# Minibinder design against a Solanoideae pectinesterase inhibitor domain

The starting design was a 71-residue minibinder with three helices, the second and third of which lay against a largely helical target, a pectinesterase inhibitor domain-containing protein from Solanoideae. All structures here were computed, and every effect on binding was judged from a predicted interface rather than measured.

Target sequence: MELALANATNTISTIENMLSSKEFDPFAIDCLKDCLELYADAIAMLVDAFTAYLSEHFDIATVLMRTVMDAASTCDEGFTEKKGGLTLLAKENYNLFQLSDISSCIIKQISSVPS

Starting binder sequence: KRPLRVKNLRGLMAFLKAGGNSAETVVEQYEEYERLAAKINAASLSELPAVDREISDFIANNDRLVAEARS

Modelled complex:
Amino acid sequence: MELALANATNTISTIENMLSSKEFDPFAIDCLKDCLELYADAIAMLVDAFTAYLSEHFDIATVLMRTVMDAASTCDEGFTEKKGGLTLLAKENYNLFQLSDISSCIIKQISSVPS
Amino acid sequence: KRPLRVKNLRGLMAFLKAGGNSAETVVEQYEEYERLAAKINAASLSELPAVDREISDFIANNDRLVAEARS
């Protein structure tokens, strides 16, 4: 979970830098703004998932990690909806998705151990 | 900075080890998770097909281990 949170935080900084550079067309800027909101939501969900994990509410933590994965997918899909458009954040979205997926696997592993 | 991450993860693993023999499997999966997470983070776009295979293998193995633990 810590690696996914760090990745999301770094991606927020990357998006903010991209928006301030003014190097992108208005459509790409709109997609970046959508992704900024998605990543802000993802950070909140990661914090909540970490809290749920520490409280041994593993089912809640897993659901929140899935929601983080969906945020990465939604950001990536926004760029692919524009025909002939520039695709940005592909690596960042891959990282967030996969880091959250394997983190959820560890949570499932821990939840399967009788306490 | 990296020792701090390791300390946080080791504290969790020490807690799980106190929980019994099934914790050894979780410790092994956690170590593989850390290796794979670092590889995911460091991989270039051209390396992703190979990383995808490692991720699929990790998930499949985790699902198998969870099923065995619940049997």

On binder helix 2, Tyr33 packed against the target's Ile102, Ser103 and Ile106, and hydrogen-bonded to Ser103 and the backbone of Met1. Nearby, binder Leu36 touched target Ile102, and binder Ile40 rested on the target's Asn95, Gln98 and Leu99. Backbone groups at binder positions 40, 41 and 43 hydrogen-bonded to target Lys91. Helix 3 followed the target from Lys91 to Gln109, with hydrogen bonds from binder Asp52 to target Tyr94 and from binder Asn62 to target Cys105 and Gln109.

Each variant was compared with the parent sequence, meaning the best design up to that point. All mutations were in the binder.

## 1. N41R + A42S

With N41R + A42S, predicted affinity fell. Near the end of helix 2, Asn41 had hydrogen-bonded through its backbone to target Lys91, which Ala42 only grazed. The variant could not be placed on the target with confidence. A positively charged arginine may have been unwelcome beside that lysine, but the two mutations were not separated. The starting design remained the parent.

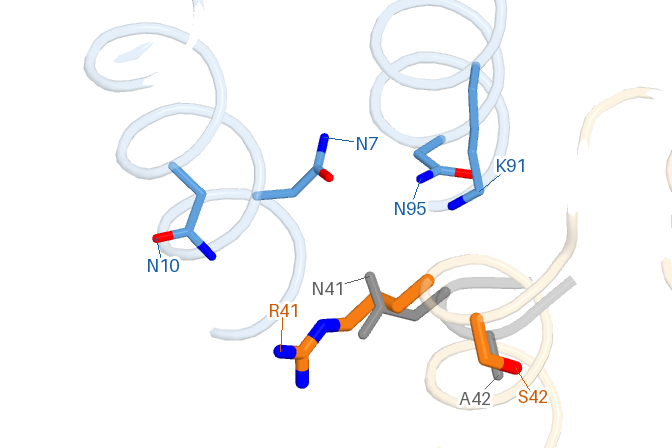
N41R + A42S near target Asn7, Asn10, Lys91 and Asn95, with old side chains in gray, new ones in orange and target residues in blue. Only one of the repeated predictions is pictured each time, with dashes for its possible hydrogen bonds; a bond that most other predictions lack is treated as absent in the text.

## 2. Y30L + Y33M

Y30L + Y33M made a poorer predicted binder and was dropped. On helix 2, Tyr30 had only brushed target Ile106, whereas Tyr33 had combined packing with hydrogen bonds to target Met1 and Ser103. Methionine has neither the ring nor the hydroxyl for that double role. This could explain why no reliable pose emerged, though Y30L may also have contributed.

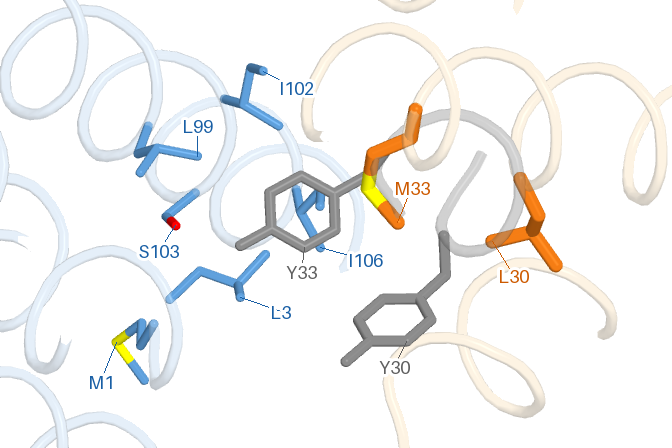
Y30L + Y33M with target Met1, Leu3, Leu99, Ile102, Ser103 and Ile106.

## 3. V26M + A43F

Predicted affinity fell for V26M + A43F, so the parent was kept. Val26 on helix 2 had packed on target Gln109, and Ala43, in the loop that followed, had made a backbone hydrogen bond to target Lys91. Both replacements were bulkier and might have crowded their surroundings, but the pose was too uncertain to show this.

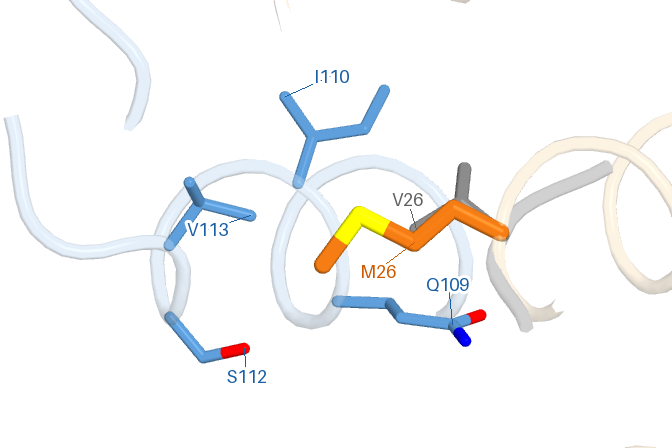
V26M beside target Gln109, Ile110, Ser112 and Val113.

## 4. I59K

I59K raised predicted affinity. Ile59 on helix 3 had simply packed on target Cys105. Lysine kept that contact and also reached target Asp101, forming a salt bridge. Its long hydrocarbon stem and charged tip appeared to suit a site where a nonpolar patch bordered an acid. Elsewhere, binder Arg5 gained packing on target Glu2. This variant became the parent sequence.

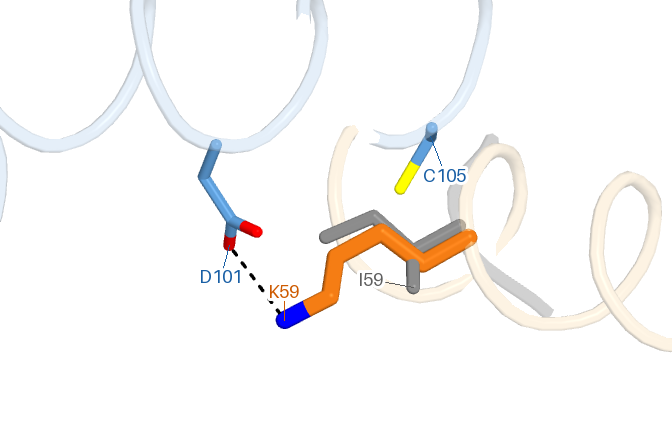
I59K with target Asp101 and Cys105.

## 5. V26S + F58I

V26S + F58I was a far poorer predicted binder and was discarded. In the parent, Val26 lightly touched the target's Gln109, Ile110 and Val113, while Phe58 on helix 3 packed on target Ile102. Both mutations reduced nonpolar surface, which plausibly loosened the fit along this hydrophobic stretch. No dependable pose was found, and the loss could not be assigned to either one.

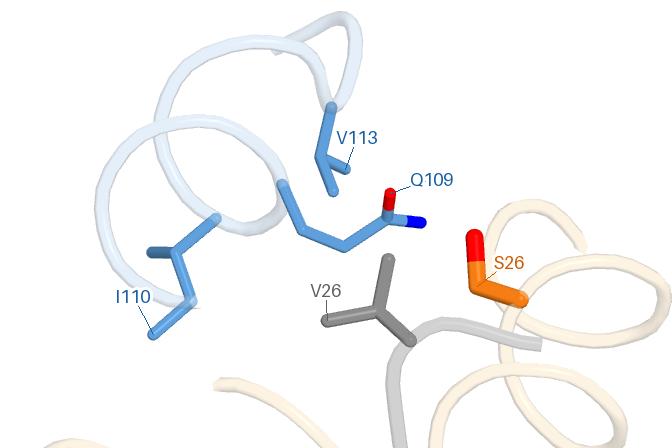
V26S near target Gln109, Ile110 and Val113, with the variant laid onto the earlier design's pose.

## 6. N62S

N62S left predicted affinity about the same. On helix 3, the shorter serine kept asparagine's packing on target Cys105 and its hydrogen bond to target Gln109, but lost the bond to the Cys105 backbone, which therefore seemed dispensable.

Other contacts were traded. Binder Lys7 gained packing on target Tyr53 and a salt bridge with target Glu56, and binder Leu12 met target Gln109. Binder Arg5 lost target Glu2, and binder Lys59 left target Cys105. The parent did not change.

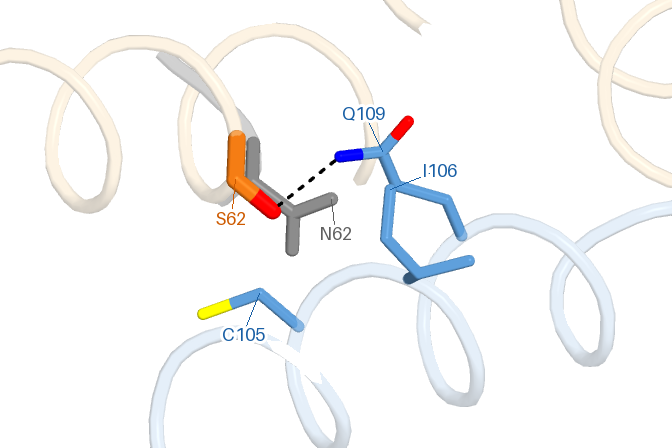
N62S with target Cys105, Ile106 and Gln109.

## 7. L4I + I40L

Predicted affinity fell sharply with L4I + I40L, and the pair was rejected. Leu4 on helix 1 had made no consistent target contact, but Ile40 had nestled against the target's Tyr94, Asn95, Gln98 and Leu99. Leucine and isoleucine are equal in size and differ in where they branch, so the site at position 40 may have been selective for shape. That remained an inference, since both positions changed and the variant had no trustworthy pose.

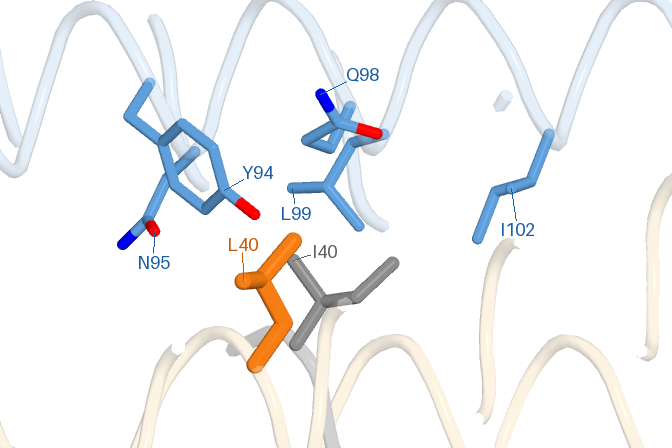
I40L among target Tyr94, Asn95, Gln98, Leu99 and Ile102.

## 8. N8T + N62S

N8T + N62S produced a better predicted binder. On helix 1, Asn8 had only skimmed target Tyr53, whereas Thr8 hydrogen-bonded to it. Ser62 again kept the Cys105 packing and Gln109 bond on the target while giving up the backbone bond. Helix 1 also shifted its contacts: Leu4 packed on target Glu2 and Leu54, Lys7 packed on target Tyr53, and Arg5 let go of target Glu2.

Because N62S alone had been neutral, the gain probably came from N8T, whose short, hydroxyl-bearing side chain may have helped helix 1 settle against the target. Both mutations were carried forward.

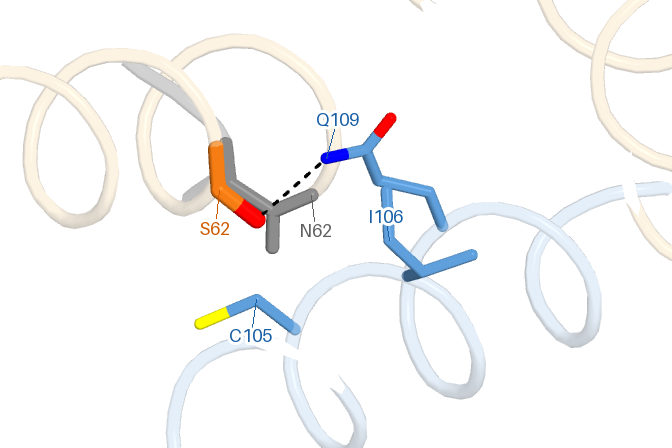
N62S beside target Cys105, Ile106 and Gln109.

## 9. N41Q

Predicted affinity held roughly steady with N41Q. In the current parent, Asn41 packed on target Leu3 and hydrogen-bonded to target Asn7, in addition to its backbone bond to target Lys91. The longer glutamine kept only the backbone bond, while binder Val51 gained packing on target Tyr94. Either the lost contacts mattered little or the new one offset them. The mutation was not adopted.

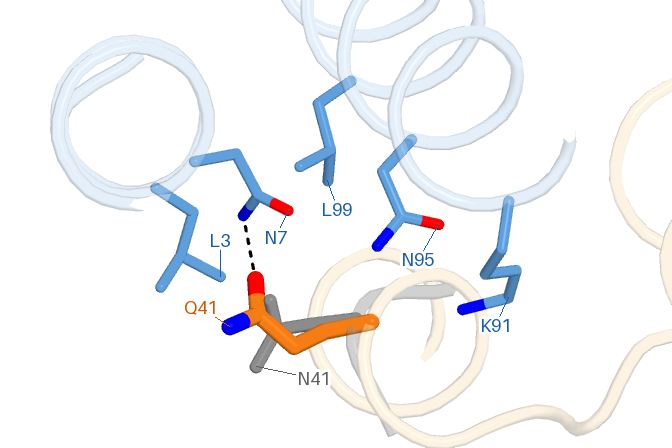
N41Q with target Leu3, Asn7, Lys91, Asn95 and Leu99.

## 10. K1L + N41H

K1L + N41H was about as good a predicted binder as the parent, which stayed in place. At the binder's N-terminus, Lys1 had hardly touched target Glu2, and leucine packed on both Glu2 and Phe50. His41 reproduced asparagine's contacts with the target's Leu3, Asn7 and Lys91, consistent with its ring offering similar hydrogen-bonding groups. The extra terminal packing brought no net benefit.

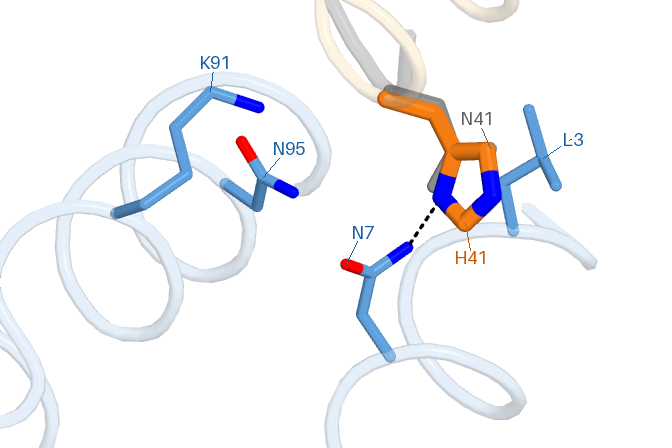
N41H with target Leu3, Asn7, Lys91 and Asn95.

## 11. Y33W + I55S

Y33W + I55S caused a large fall in predicted affinity and was set aside. Tyr33 had bonded to target Met1 and Ser103 while packing on target Ile102 and Ile106, and Ile55 on helix 3 had covered target Gln98. Tryptophan is aromatic but larger and lacks the hydroxyl, and serine is too small to replace isoleucine's packing. Either could have accounted for the failure to find a convincing pose.

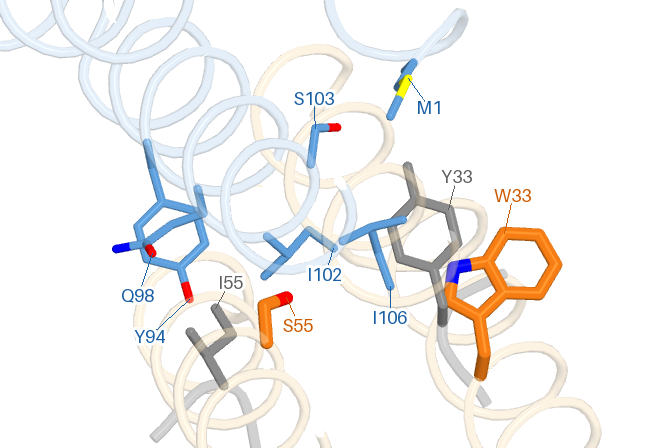
Y33W + I55S near target Met1, Tyr94, Gln98, Ile102, Ser103 and Ile106, with the variant laid onto the earlier design's pose.

## 12. I40D

I40D gave a much poorer predicted binder, leaving the parent unchanged. The binder adopted a different pose, in which Asp40 had no lasting contact with the target. Isoleucine's packing on target Tyr94, Asn95, Gln98 and Leu99 was gone, as was its backbone bond to target Lys91. Burying a short, charged side chain is costly, and this single mutation suggested that a closely fitting nonpolar residue here helped hold the whole arrangement.

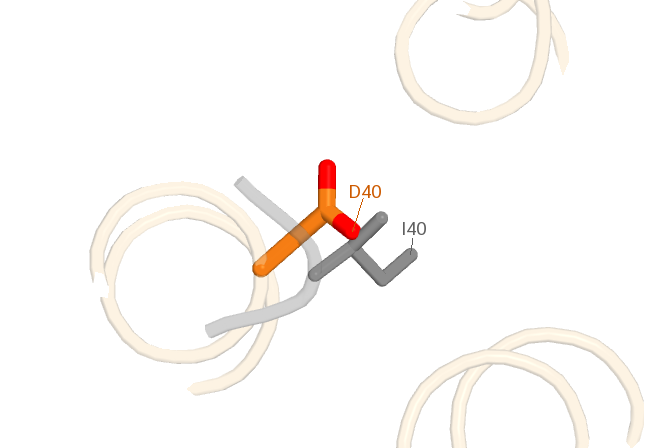
I40D, with the old binder laid onto the new pose and no target residue close enough to be drawn.

## 13. K1N + A69N

K1N + A69N made little difference to predicted affinity and was not retained. Asn1 packed on target Glu2, which lysine had only grazed. Near the end of helix 3, Asn69 was as marginal against target Ser112 as alanine had been, and binder Phe15 lost its packing on that serine. Both ends of the binder appeared fairly tolerant.

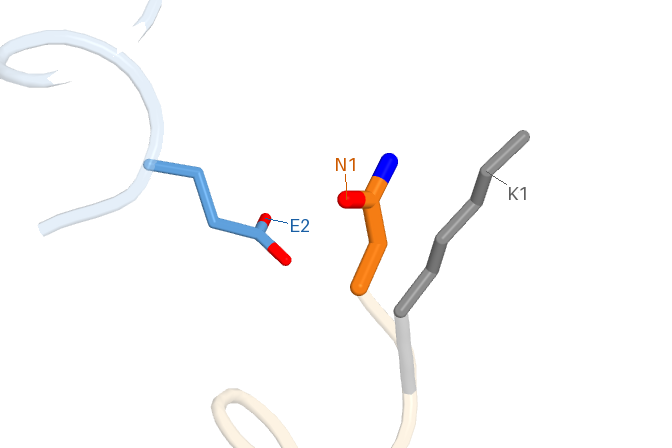
K1N beside target Glu2.

## 14. E32R + N41D

Predicted affinity rose with E32R + N41D. Position 32 on helix 2 had no stable target contact as either glutamate or arginine. Asp41, nearly the same shape as asparagine, preserved the contacts with the target's Leu3, Asn7 and Lys91, and binder Val51 gained packing on target Tyr94.

The contacts did not explain the gain well, since the same Val51 packing had appeared with the neutral N41Q. A negative charge near target Lys91 may have helped, although no salt bridge was seen and neither mutation was tested alone. Both entered the parent sequence.

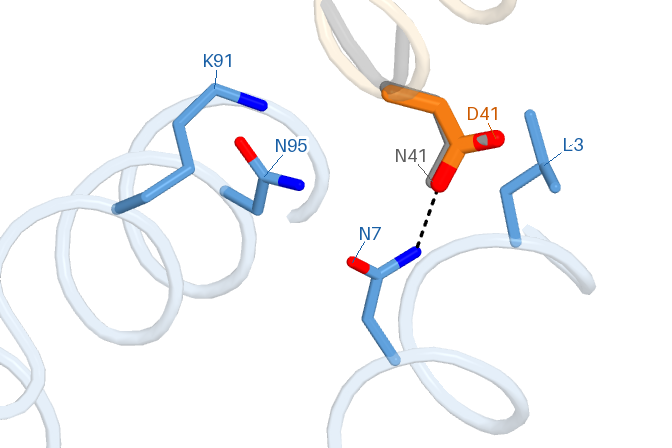
N41D with target Leu3, Asn7, Lys91 and Asn95.

## 15. K17R + V66I

With K17R + V66I, predicted affinity was essentially unchanged, and the parent was kept. Position 17 on helix 1 made no regular contact with the target before or after. On helix 3, Ile66 packed on target Lys108 and Gln109 just as valine had, so the extra carbon seemed to fit without finding a new partner.

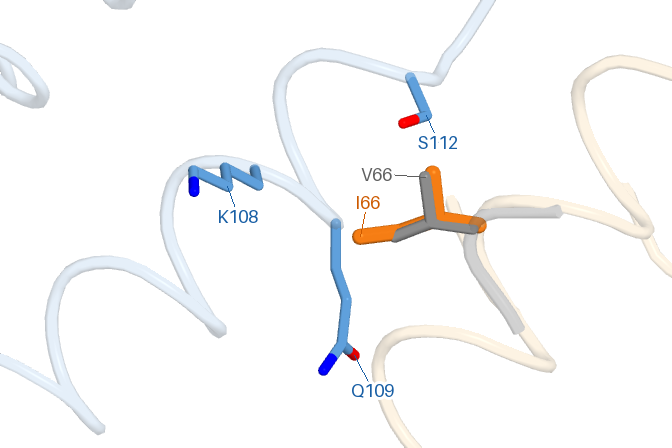
V66I with target Lys108, Gln109 and Ser112.

## 16. I40Q

I40Q lowered predicted affinity steeply and was rejected. As with aspartate, the pose changed and residue 40 lost its hold on the target, including the packing on Tyr94, Asn95, Gln98 and Leu99 and the backbone bond to Lys91. Glutamine is uncharged, so charge alone could not explain the sensitivity of this position. Together with the leucine-containing variant, the results pointed to a need for isoleucine's nonpolar surface and perhaps its particular shape.

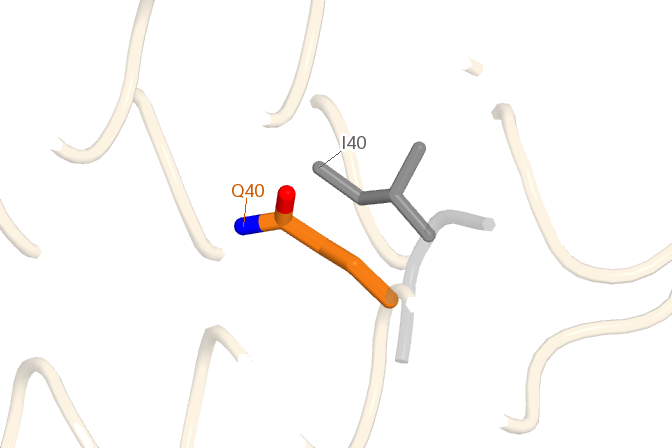
I40Q, with the old binder laid onto the new pose and no target residue near enough to be shown.

## 17. L12T + Y33R

L12T + Y33R was a far weaker predicted binder and was not carried forward. Leu12 on helix 1 had lightly touched the target's Ile106, Gln109 and Ile110, and threonine offered less nonpolar surface. Arginine replaced the packing ring and hydroxyl of Tyr33 with a flexible, charged group, probably a poor match for target Ile102 and Ile106. The pose was again unresolved, and the two effects could not be separated.

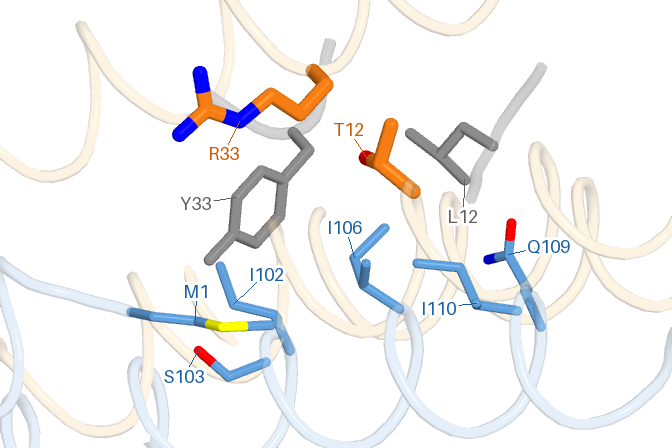
L12T + Y33R near target Met1, Ile102, Ser103, Ile106, Gln109 and Ile110, with the variant laid onto the earlier design's pose.

## The final design

The best design was variant 14, which carried N8T + E32R + N41D + I59K + N62S. It was a far better predicted binder than the start, with a confidently modelled interface that now included helix 1.

Final binder sequence: KRPLRVKTLRGLMAFLKAGGNSAETVVEQYERYERLAAKIDAASLSELPAVDREISDFKANSDRLVAEARS

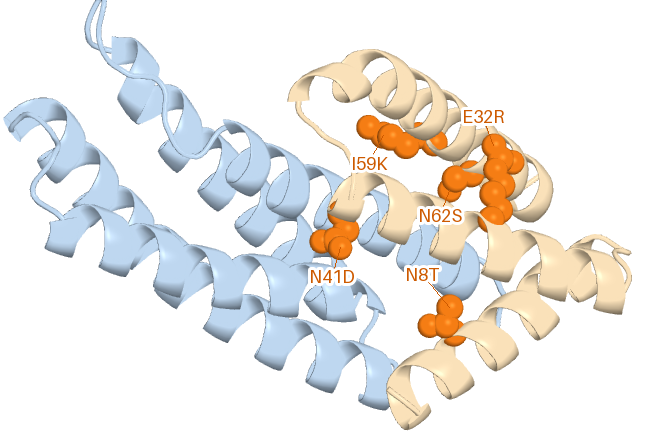
The whole final complex, with the target in pale blue, the binder in pale orange and side chains that differ from the start as orange spheres.

## What the predictions favored

The predictions favored a nonpolar core along the target helix running from Lys91 to Gln109. Binder Ile40, set against target Tyr94, Asn95, Gln98 and Leu99, was the clearest requirement. Tyr33 also looked important, supplying a ring for target Ile102 and Ile106 and hydrogen bonds to target Met1 and Ser103. Every variant that replaced it fared worse, though each carried a second mutation. Similar paired evidence supported keeping binder Val26, Ile55 and Phe58.

Around that core, the models preferred well-placed polar groups: lysine at binder position 59 for target Asp101, and probably threonine at position 8 for target Tyr53. In the final model, helix 1 also offered Leu4 to target Phe50, Tyr53 and Leu54, and Lys7 to target Glu56. Position 41 accepted several polar residues, with aspartate in the best design, while asparagine or serine served at 62 and valine or isoleucine at 66.

The changes to avoid, by these predictions, were polar or charged residues at position 40, loss of the tyrosine at 33 and smaller side chains in the hydrophobic core. Bulky residues at positions 41 to 43, beside target Lys91, called for caution, as variants with Arg41 or Phe43 were poorer predicted binders.